# Fitting a helical minibinder to scallop neuroglobin

A site that mixes oily side chains with histidines and charges asks two things of a binder: cover the hydrophobic surface closely, and leave the polar groups with suitable partners. This one belonged to neuroglobin from the scallop family, Pectinidae, and a 68-residue minibinder met it mainly with its first and third helices. All structures here were predicted, and every binding outcome was computed from them, not measured.

Target sequence: MEGTKTPLSSGDKILIKQSWSQFTSTGSLADVGVPMFAKLFADYPDVKTLFSFMREGGGSLESEAVRNHAEGVMGVVGTAVESIDNLEGLVPTVRSLGAKHYTYGAQTAHLGPVGECLLYAMEKKLKEKFTNETKLAWLKLYDVISVAFQDGLEEEGRKQG

Starting binder: SLKWFVIFLLELQLEWLQDRVKKFDPETEKRVQKKVDAKLDKMDEKDPDDMQRVFFEIMDIVKEAEAQ

The two are predicted to dock like this:
């Protein structure tokens, strides 16, 4: 359970930091994040309709609203990367978010679409630099976040159940 | 329902904006944080449309301060 799949090795952390630095080295956070949102809306139309600016007929991937959200999500990812050497500090926060969203019917699997679209955007920009080992390192980070979120859901479910 | 997903993403983005506010010098941080808190106090955190509105307003506040 606590093998290489759950905890990030020093090598995994280096790959994540290097790939993130390469991914964000050219273009703004909005520039690099828009392709992730484009993929998300194309592959997950139900998610697309949850954003008010996409429902109102003026929705464009070039709009300020999409760019601001892309910047925000990429900023969140960047903060996680900045904290990669102290992920234990993030776990209580993610667990609390899981617990908070129990009432909404949250499922940990719903985190998958954003992760998939992030990896798509990174692979598209970085190409051969985004090695299989780098992708696996990001998937391990995703697993850490998912476990913490699921723990929060289960803790809250026991309290309300 | 995927409504929680949008709320979740917005909550994360709002925390990221708070981190940006903390990077200002203490005088600017205090002034900006007061404006940000006023927006957060009026936010309906169960309504993703309202949260999006608040996110955009706070983003504008932060970007204006960074441009100074």
């Amino acid at each position: 359970m606590e093998g290489t799949k759950t905890p990030l090795s020093s090598g995994d952390k280096i790959l994540i930091k290097q790939s993130w630095s390469q991914f964000t080295s050219t273009g703004s956070l909005a520039d690099v994040g828009v392709p992730m949102f484009a993929k998300l809306f194309a592959d997950y139309p139900d998610v697309k309709t949850l954003f008010s600016f996409m429902r109102e007929g003026g929705g464009s991937l070039e709009s300020e609203a999409v760019r601001n959200h892309a910047e925000g999500v990429m900023g969140v990812v960047g903060t996680a990367v900045e904290s990669i050497d102290n992920l234990e500090g993030l776990v209580p926060t993610v667990r609390s978010l899981g617990a908070k969203h129990y009432t909404y019917g949250a499922q940990t699997a719903h985190l998958g679409p954003v992760g998939e679209c992030l990896l798509y955007a990174m692979e598209k920009k970085l190409k051969e630099k985004f090695t299989n080992e780098t992708k696996l390192a990001w998937l391990k980070l995703y697993d850490v976040i998912s476990v913490a979120f699921q723990d929060g859901l289960e803790e809250e479910g026991r309290k309300q159940g | 329902s995927l409504k929680w997903f949008v709320i979740f993403l917005l909550e994360l983005q709002l925390e990221w904006l708070q981190d940006r506010v903390k990077k200002f010098d203490p005088e600017t941080e205090k002034r900006v944080q007061k404006k940000v808190d006023a927006k957060l106090d009026k936010m309906d955190e169960k309504d993703p449309d309202d949260m999006q509105r608040v996110f955009f307003e706070i983003m504008d506040i932060v970007k204006e301060a960074e441009a100074q």

Each variant was compared with its parent, the best design up to that point. Substituted residues always belong to the binder, and the residues they touch belong to the target.

## The start of the first helix

The first variant put glycine in place of Lys3, which only grazed the target's Leu50. The change was predicted to be neutral for binding, and the parent stayed. Glycine grazed Leu50 too, suggesting that the lysine side chain contributed little.

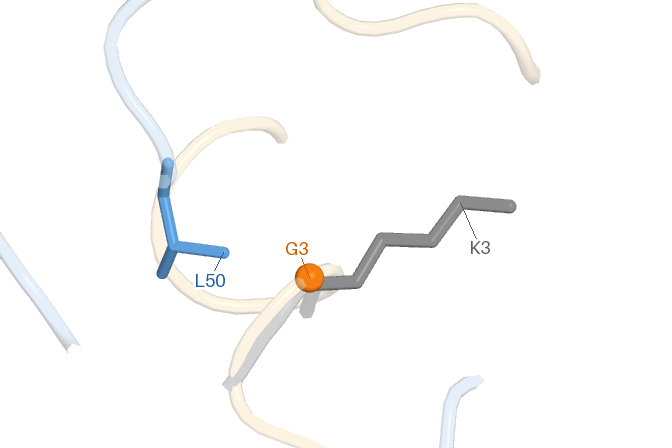
Glycine in place of Lys3 near Leu50, with the old side chain in gray, the new one in orange and target residues in blue. These views use one predicted model apiece and draw its polar contacts as dashes; the text counts only contacts that most of the models share.

Next came methionine in place of Phe5, whose ring lay against Val47, His110 and Val114. This seemed to help predicted binding, and the variant became the parent. Methionine kept both valines and traded His110 for Pro113, while the binder's Lys46 reached the target's Tyr104. A flexible hydrophobic chain may have fitted this patch better than a rigid ring.

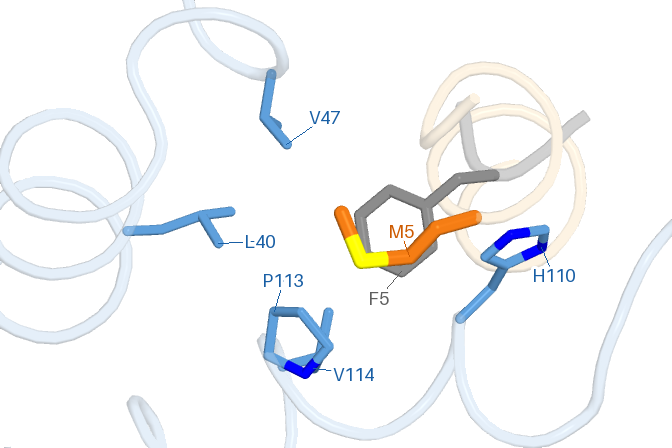
Methionine in place of Phe5, with Leu40, Val47, His110, Pro113 and Val114.

## Around the target's Glu71 and Phe51

Tyrosine was tried in place of Trp16, which covered Glu71, Gly72, Gly75 and Val76. Predicted affinity decreased relative to the parent. Tyrosine held the glycines and valine but lost Glu71. Glycines leave a helix surface open to a broad, flat ring, and the smaller ring may have covered it less fully.

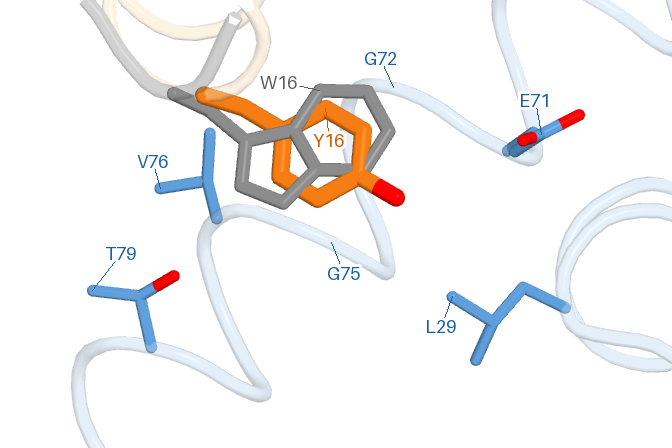
Tyrosine in place of Trp16, with Glu71, Gly72, Gly75 and Val76.

Aspartate in place of Lys63 altered a residue that formed a salt bridge with Glu71. The change hurt predicted binding. Aspartate found no stable partner, and the reversal probably replaced attraction with repulsion near the target's Glu71.

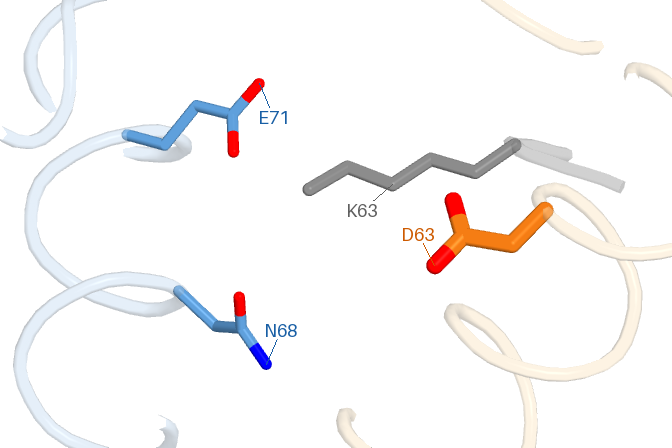
Aspartate in place of Lys63, with Asn68 and Glu71.

One variant combined alanine in place of Leu2 with methionine in place of Gln52. The leucine had touched Tyr44, Val47 and His110; the glutamine had rested on Phe51 and hydrogen-bonded to the Leu50 backbone. The pair seemed to hurt predicted binding badly. Alanine touched Asp46 and Val47, while methionine lay against Phe51 and Phe53 without the hydrogen bond. Lost hydrophobic bulk, the lost bond or both could have been responsible.

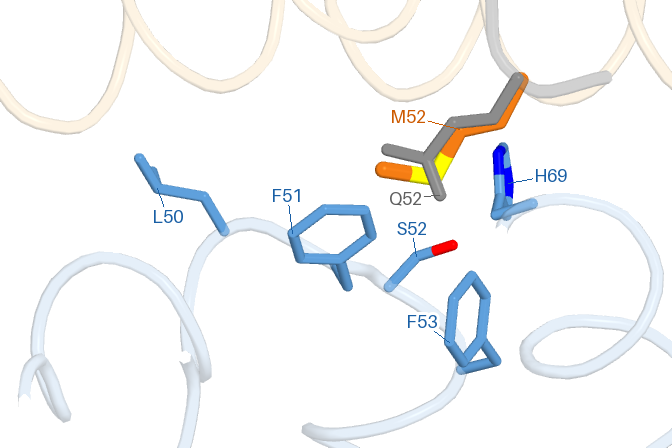
Methionine in place of Gln52, with Leu50, Phe51, Ser52 and Phe53.

Glutamine went in place of Arg20, another salt-bridge partner of Glu71. Computed affinity fell. The neutral amide made no lasting contact, suggesting that this glutamate favored positive charge from both binder helices.

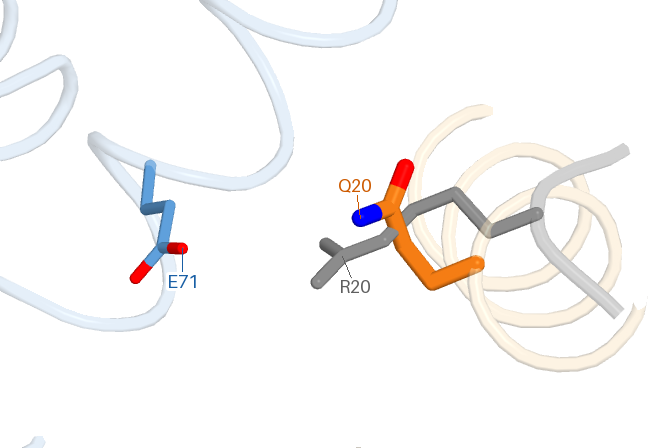
Glutamine in place of Arg20, with Glu71.

## The middle of the first helix

Glutamate was placed at Gln13, which in this parent sat against Gly72 and Val73. The change was predicted to help binding and was carried forward. Glutamate kept that packing and hydrogen-bonded to His69. The starting design's glutamine had also made this bond, so the carboxylate may simply have been a more dependable partner for the histidine.

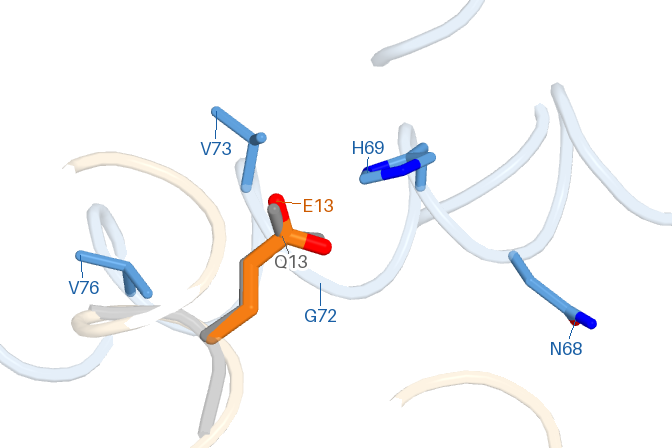
Glutamate in place of Gln13, with His69, Gly72 and Val73.

Tyrosine in place of Leu12 came together with asparagine in place of Met59. Leucine had contacted Val76 and Leu97, and methionine Asn68 and Glu71. In the prediction, the combination seemed very damaging to binding. Tyrosine kept leucine's partners, but asparagine only brushed Asn68, and the binder's Arg20 lost its bridge to Glu71. Either crowding by the ring or loosening around Glu71 might explain the result.

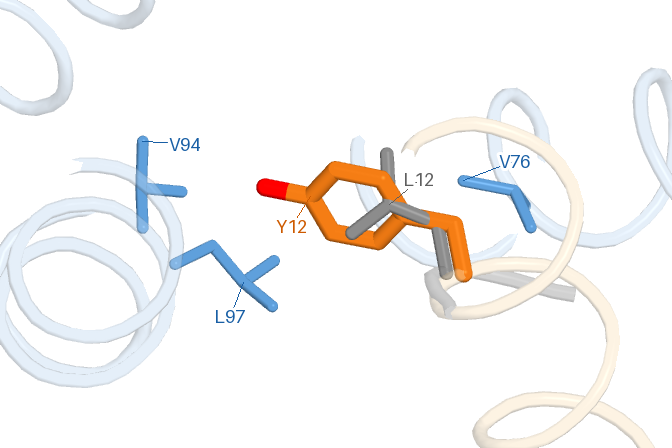
Tyrosine in place of Leu12, with Val76, Val94 and Leu97.

Leucine was tried in place of Glu11, which touched Leu97, formed a salt bridge with Lys100 and hydrogen-bonded to His101. Predicted affinity dropped sharply. Leucine hardly reached those residues and could supply neither polar interaction, the likely reason for the loss.

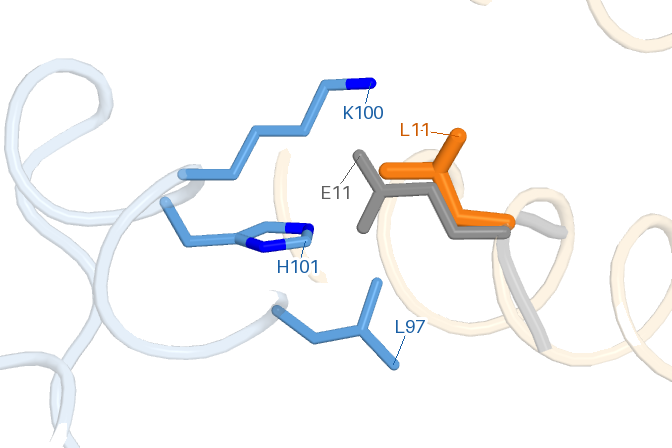
Leucine in place of Glu11, with Leu97, Lys100 and His101.

Aspartate in place of Trp16 changed the residue then covering Glu71, Gly72 and Gly75. This hurt predicted binding severely, and the binder could no longer be placed reliably on the target. A short acid would presumably have left the glycines uncovered and repelled Glu71.

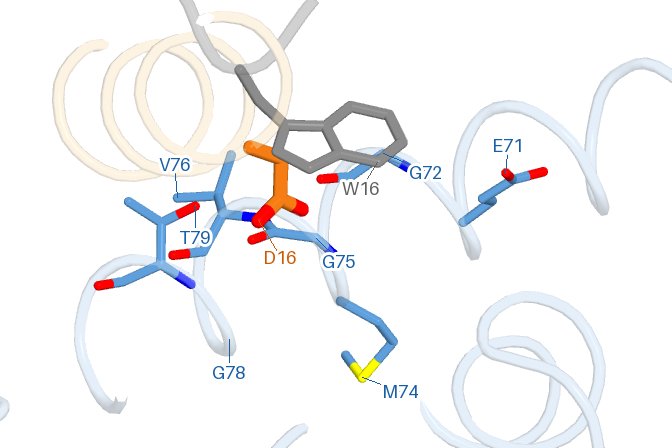
Aspartate in place of Trp16, laid onto the parent's pose, with Glu71, Gly72, Gly75 and Val76.

Another variant had arginine in place of Leu9, which contacted Val114, and phenylalanine in place of Leu12, which contacted Val76 and Leu97. Together they seemed to do great harm to predicted binding. No trustworthy binding arrangement emerged. Burying a charge among hydrophobic residues is costly, though the larger ring may also have interfered.

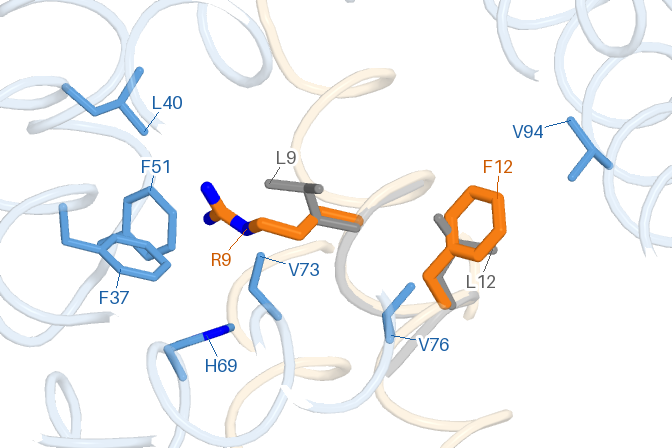
Arginine in place of Leu9 and phenylalanine in place of Leu12, laid onto the parent's pose, with Phe37, Leu40, Val73, Val76 and Val94.

## Near the target's Tyr104 and Asn68

Methionine in place of Trp4 was paired with asparagine in place of Met59. Tryptophan had hydrogen-bonded to His110 and nestled among His101, Tyr104, Ala106, Gln107, Leu111 and Phe149; Met59 had lain along Asn68 and Glu71. Modelled affinity decreased. The new methionine retained only Tyr104 and Ala106, and asparagine scarcely met Asn68. The binder's Arg20 again lost its salt bridge, hinting that Met59 supported it, though neither substitution was tested alone.

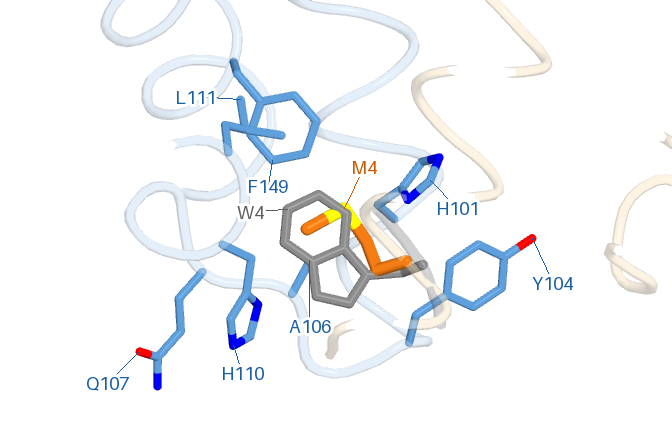
Methionine in place of Trp4, with His101, Tyr104, Ala106, His110 and Phe149.

Arginine in place of Leu9, the neighbor of Val114, returned alongside tyrosine in place of Phe56, which touched Phe53, Ala65, Asn68 and His69. The change was predicted to hurt binding greatly, and the binder's position was again uncertain. Arginine was common to both such pairs, making buried charge a plausible but unproven cause.

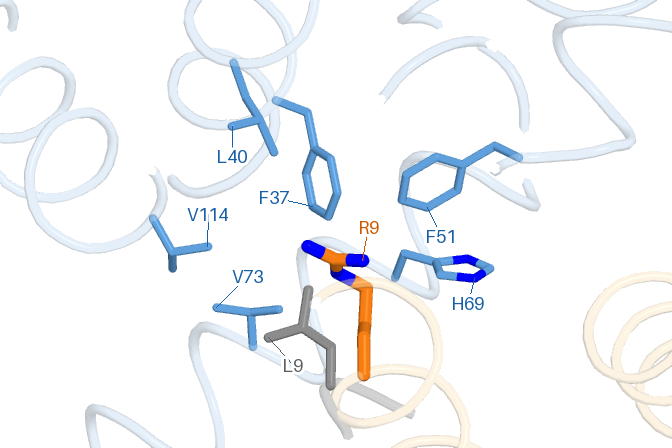
Arginine in place of Leu9, with Phe37, Leu40, Phe51, Val73 and Val114.

Arginine went in place of Lys46, a loop residue leaning on Tyr104. It seemed not to matter for predicted binding, so lysine stayed. Arginine leaned on the same ring, and apparently either long, basic side chain served.

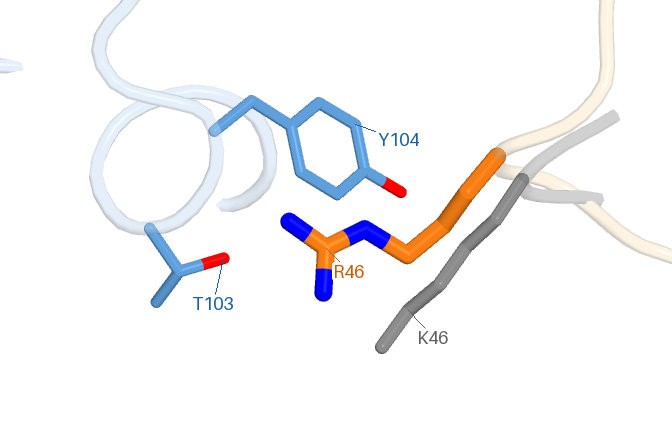
Arginine in place of Lys46, with Thr103 and Tyr104.

Tyrosine in place of Trp4 was combined with leucine in place of Phe56. Tryptophan still occupied its niche around His101, Tyr104 and His110, and phenylalanine still touched Phe53, Ala65, Asn68 and His69. Predicted affinity increased, and both substitutions entered the parent. Tyrosine touched only Tyr104, and leucine only Ala65 and Asn68, so their own contacts did not explain the gain. Elsewhere, the binder's Met5, Leu9 and Trp16 picked up Pro113, Val73 and Val76, respectively. Smaller side chains may have let the helices settle better, but neither substitution could be credited alone.

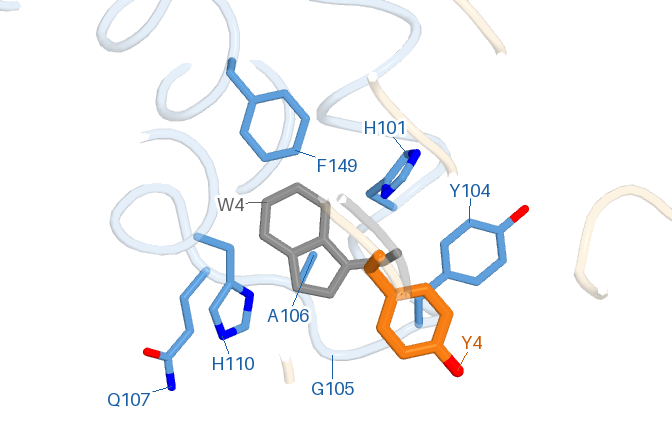
Tyrosine in place of Trp4, with His101, Tyr104, Ala106 and His110.

## Over the target's Gly72 and Gly75

Tyrosine in place of Trp16 was revisited in this parent, where tryptophan spanned Glu71, Gly72, Gly75 and Val76. The change was predicted to be neutral, and tryptophan stayed. Tyrosine touched only the glycines. The contacts did not explain why it cost less than before; its effect apparently depended on the surrounding design.

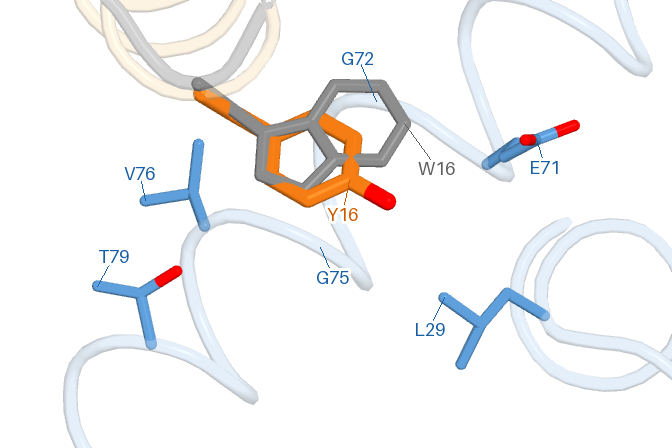
Tyrosine in place of Trp16 in the later parent, with Glu71, Gly72, Gly75 and Val76.

Histidine in place of Trp16, over that same patch, came with tyrosine in place of Asp49, which formed a salt bridge with Arg55. The pair seemed to hurt predicted binding. Histidine kept only Gly75 and added a hydrogen bond to Thr79. Tyrosine touched Leu50 and Ser52 and hydrogen-bonded to the target's Thr49 backbone. These gains may not have repaid the reduced ring coverage, the lost salt bridge or both.

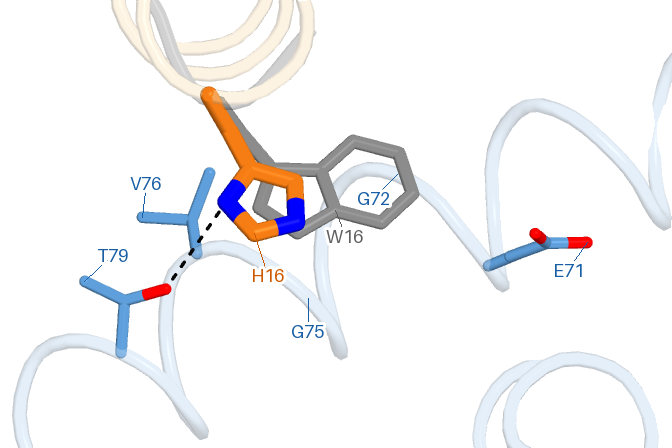
Histidine in place of Trp16, with Glu71, Gly72, Gly75, Val76 and Thr79.

## What this target wants

The best design carried Tyr4, Met5, Glu13 and Leu56. It was predicted to bind far better than the start, with a confidently modelled interface.

Final binder: SLKYMVIFLLELELEWLQDRVKKFDPETEKRVQKKVDAKLDKMDEKDPDDMQRVFLEIMDIVKEAEAQ

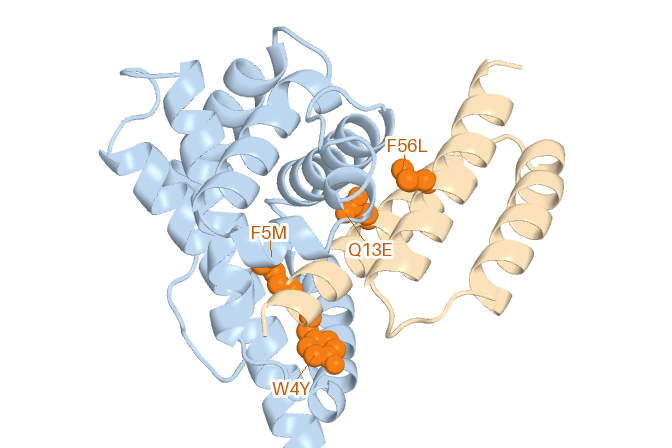
The final complex, with the target in pale blue, the binder in pale orange and side chains that differ from the start as orange spheres.

The predictions favored a hydrophobic face on the binder's first helix: flexible Met5 against the target's Val47 and Val114, leucines at 9 and 12, and the never-varied Phe8 reaching Leu97, Leu111 and Phe149. Binder position 16 wanted a broad aromatic ring over the target's glycines, most dependably tryptophan. Binder Tyr4 and Leu56 were favored as a pair, despite making fewer contacts.

Around that face, the predictions favored matched polar partners: binder Glu11 for the target's Lys100 and His101, Glu13 for His69, and Arg20 and Lys63 for Glu71. Evidence for keeping the binder's Leu2, Leu9, Leu12, Asp49, Gln52 and Met59 came only from paired substitutions. The predictions argued against placing acids near the target's Glu71, giving up salt bridges and, less certainly, putting a charge or a bulky ring where the central leucines sat.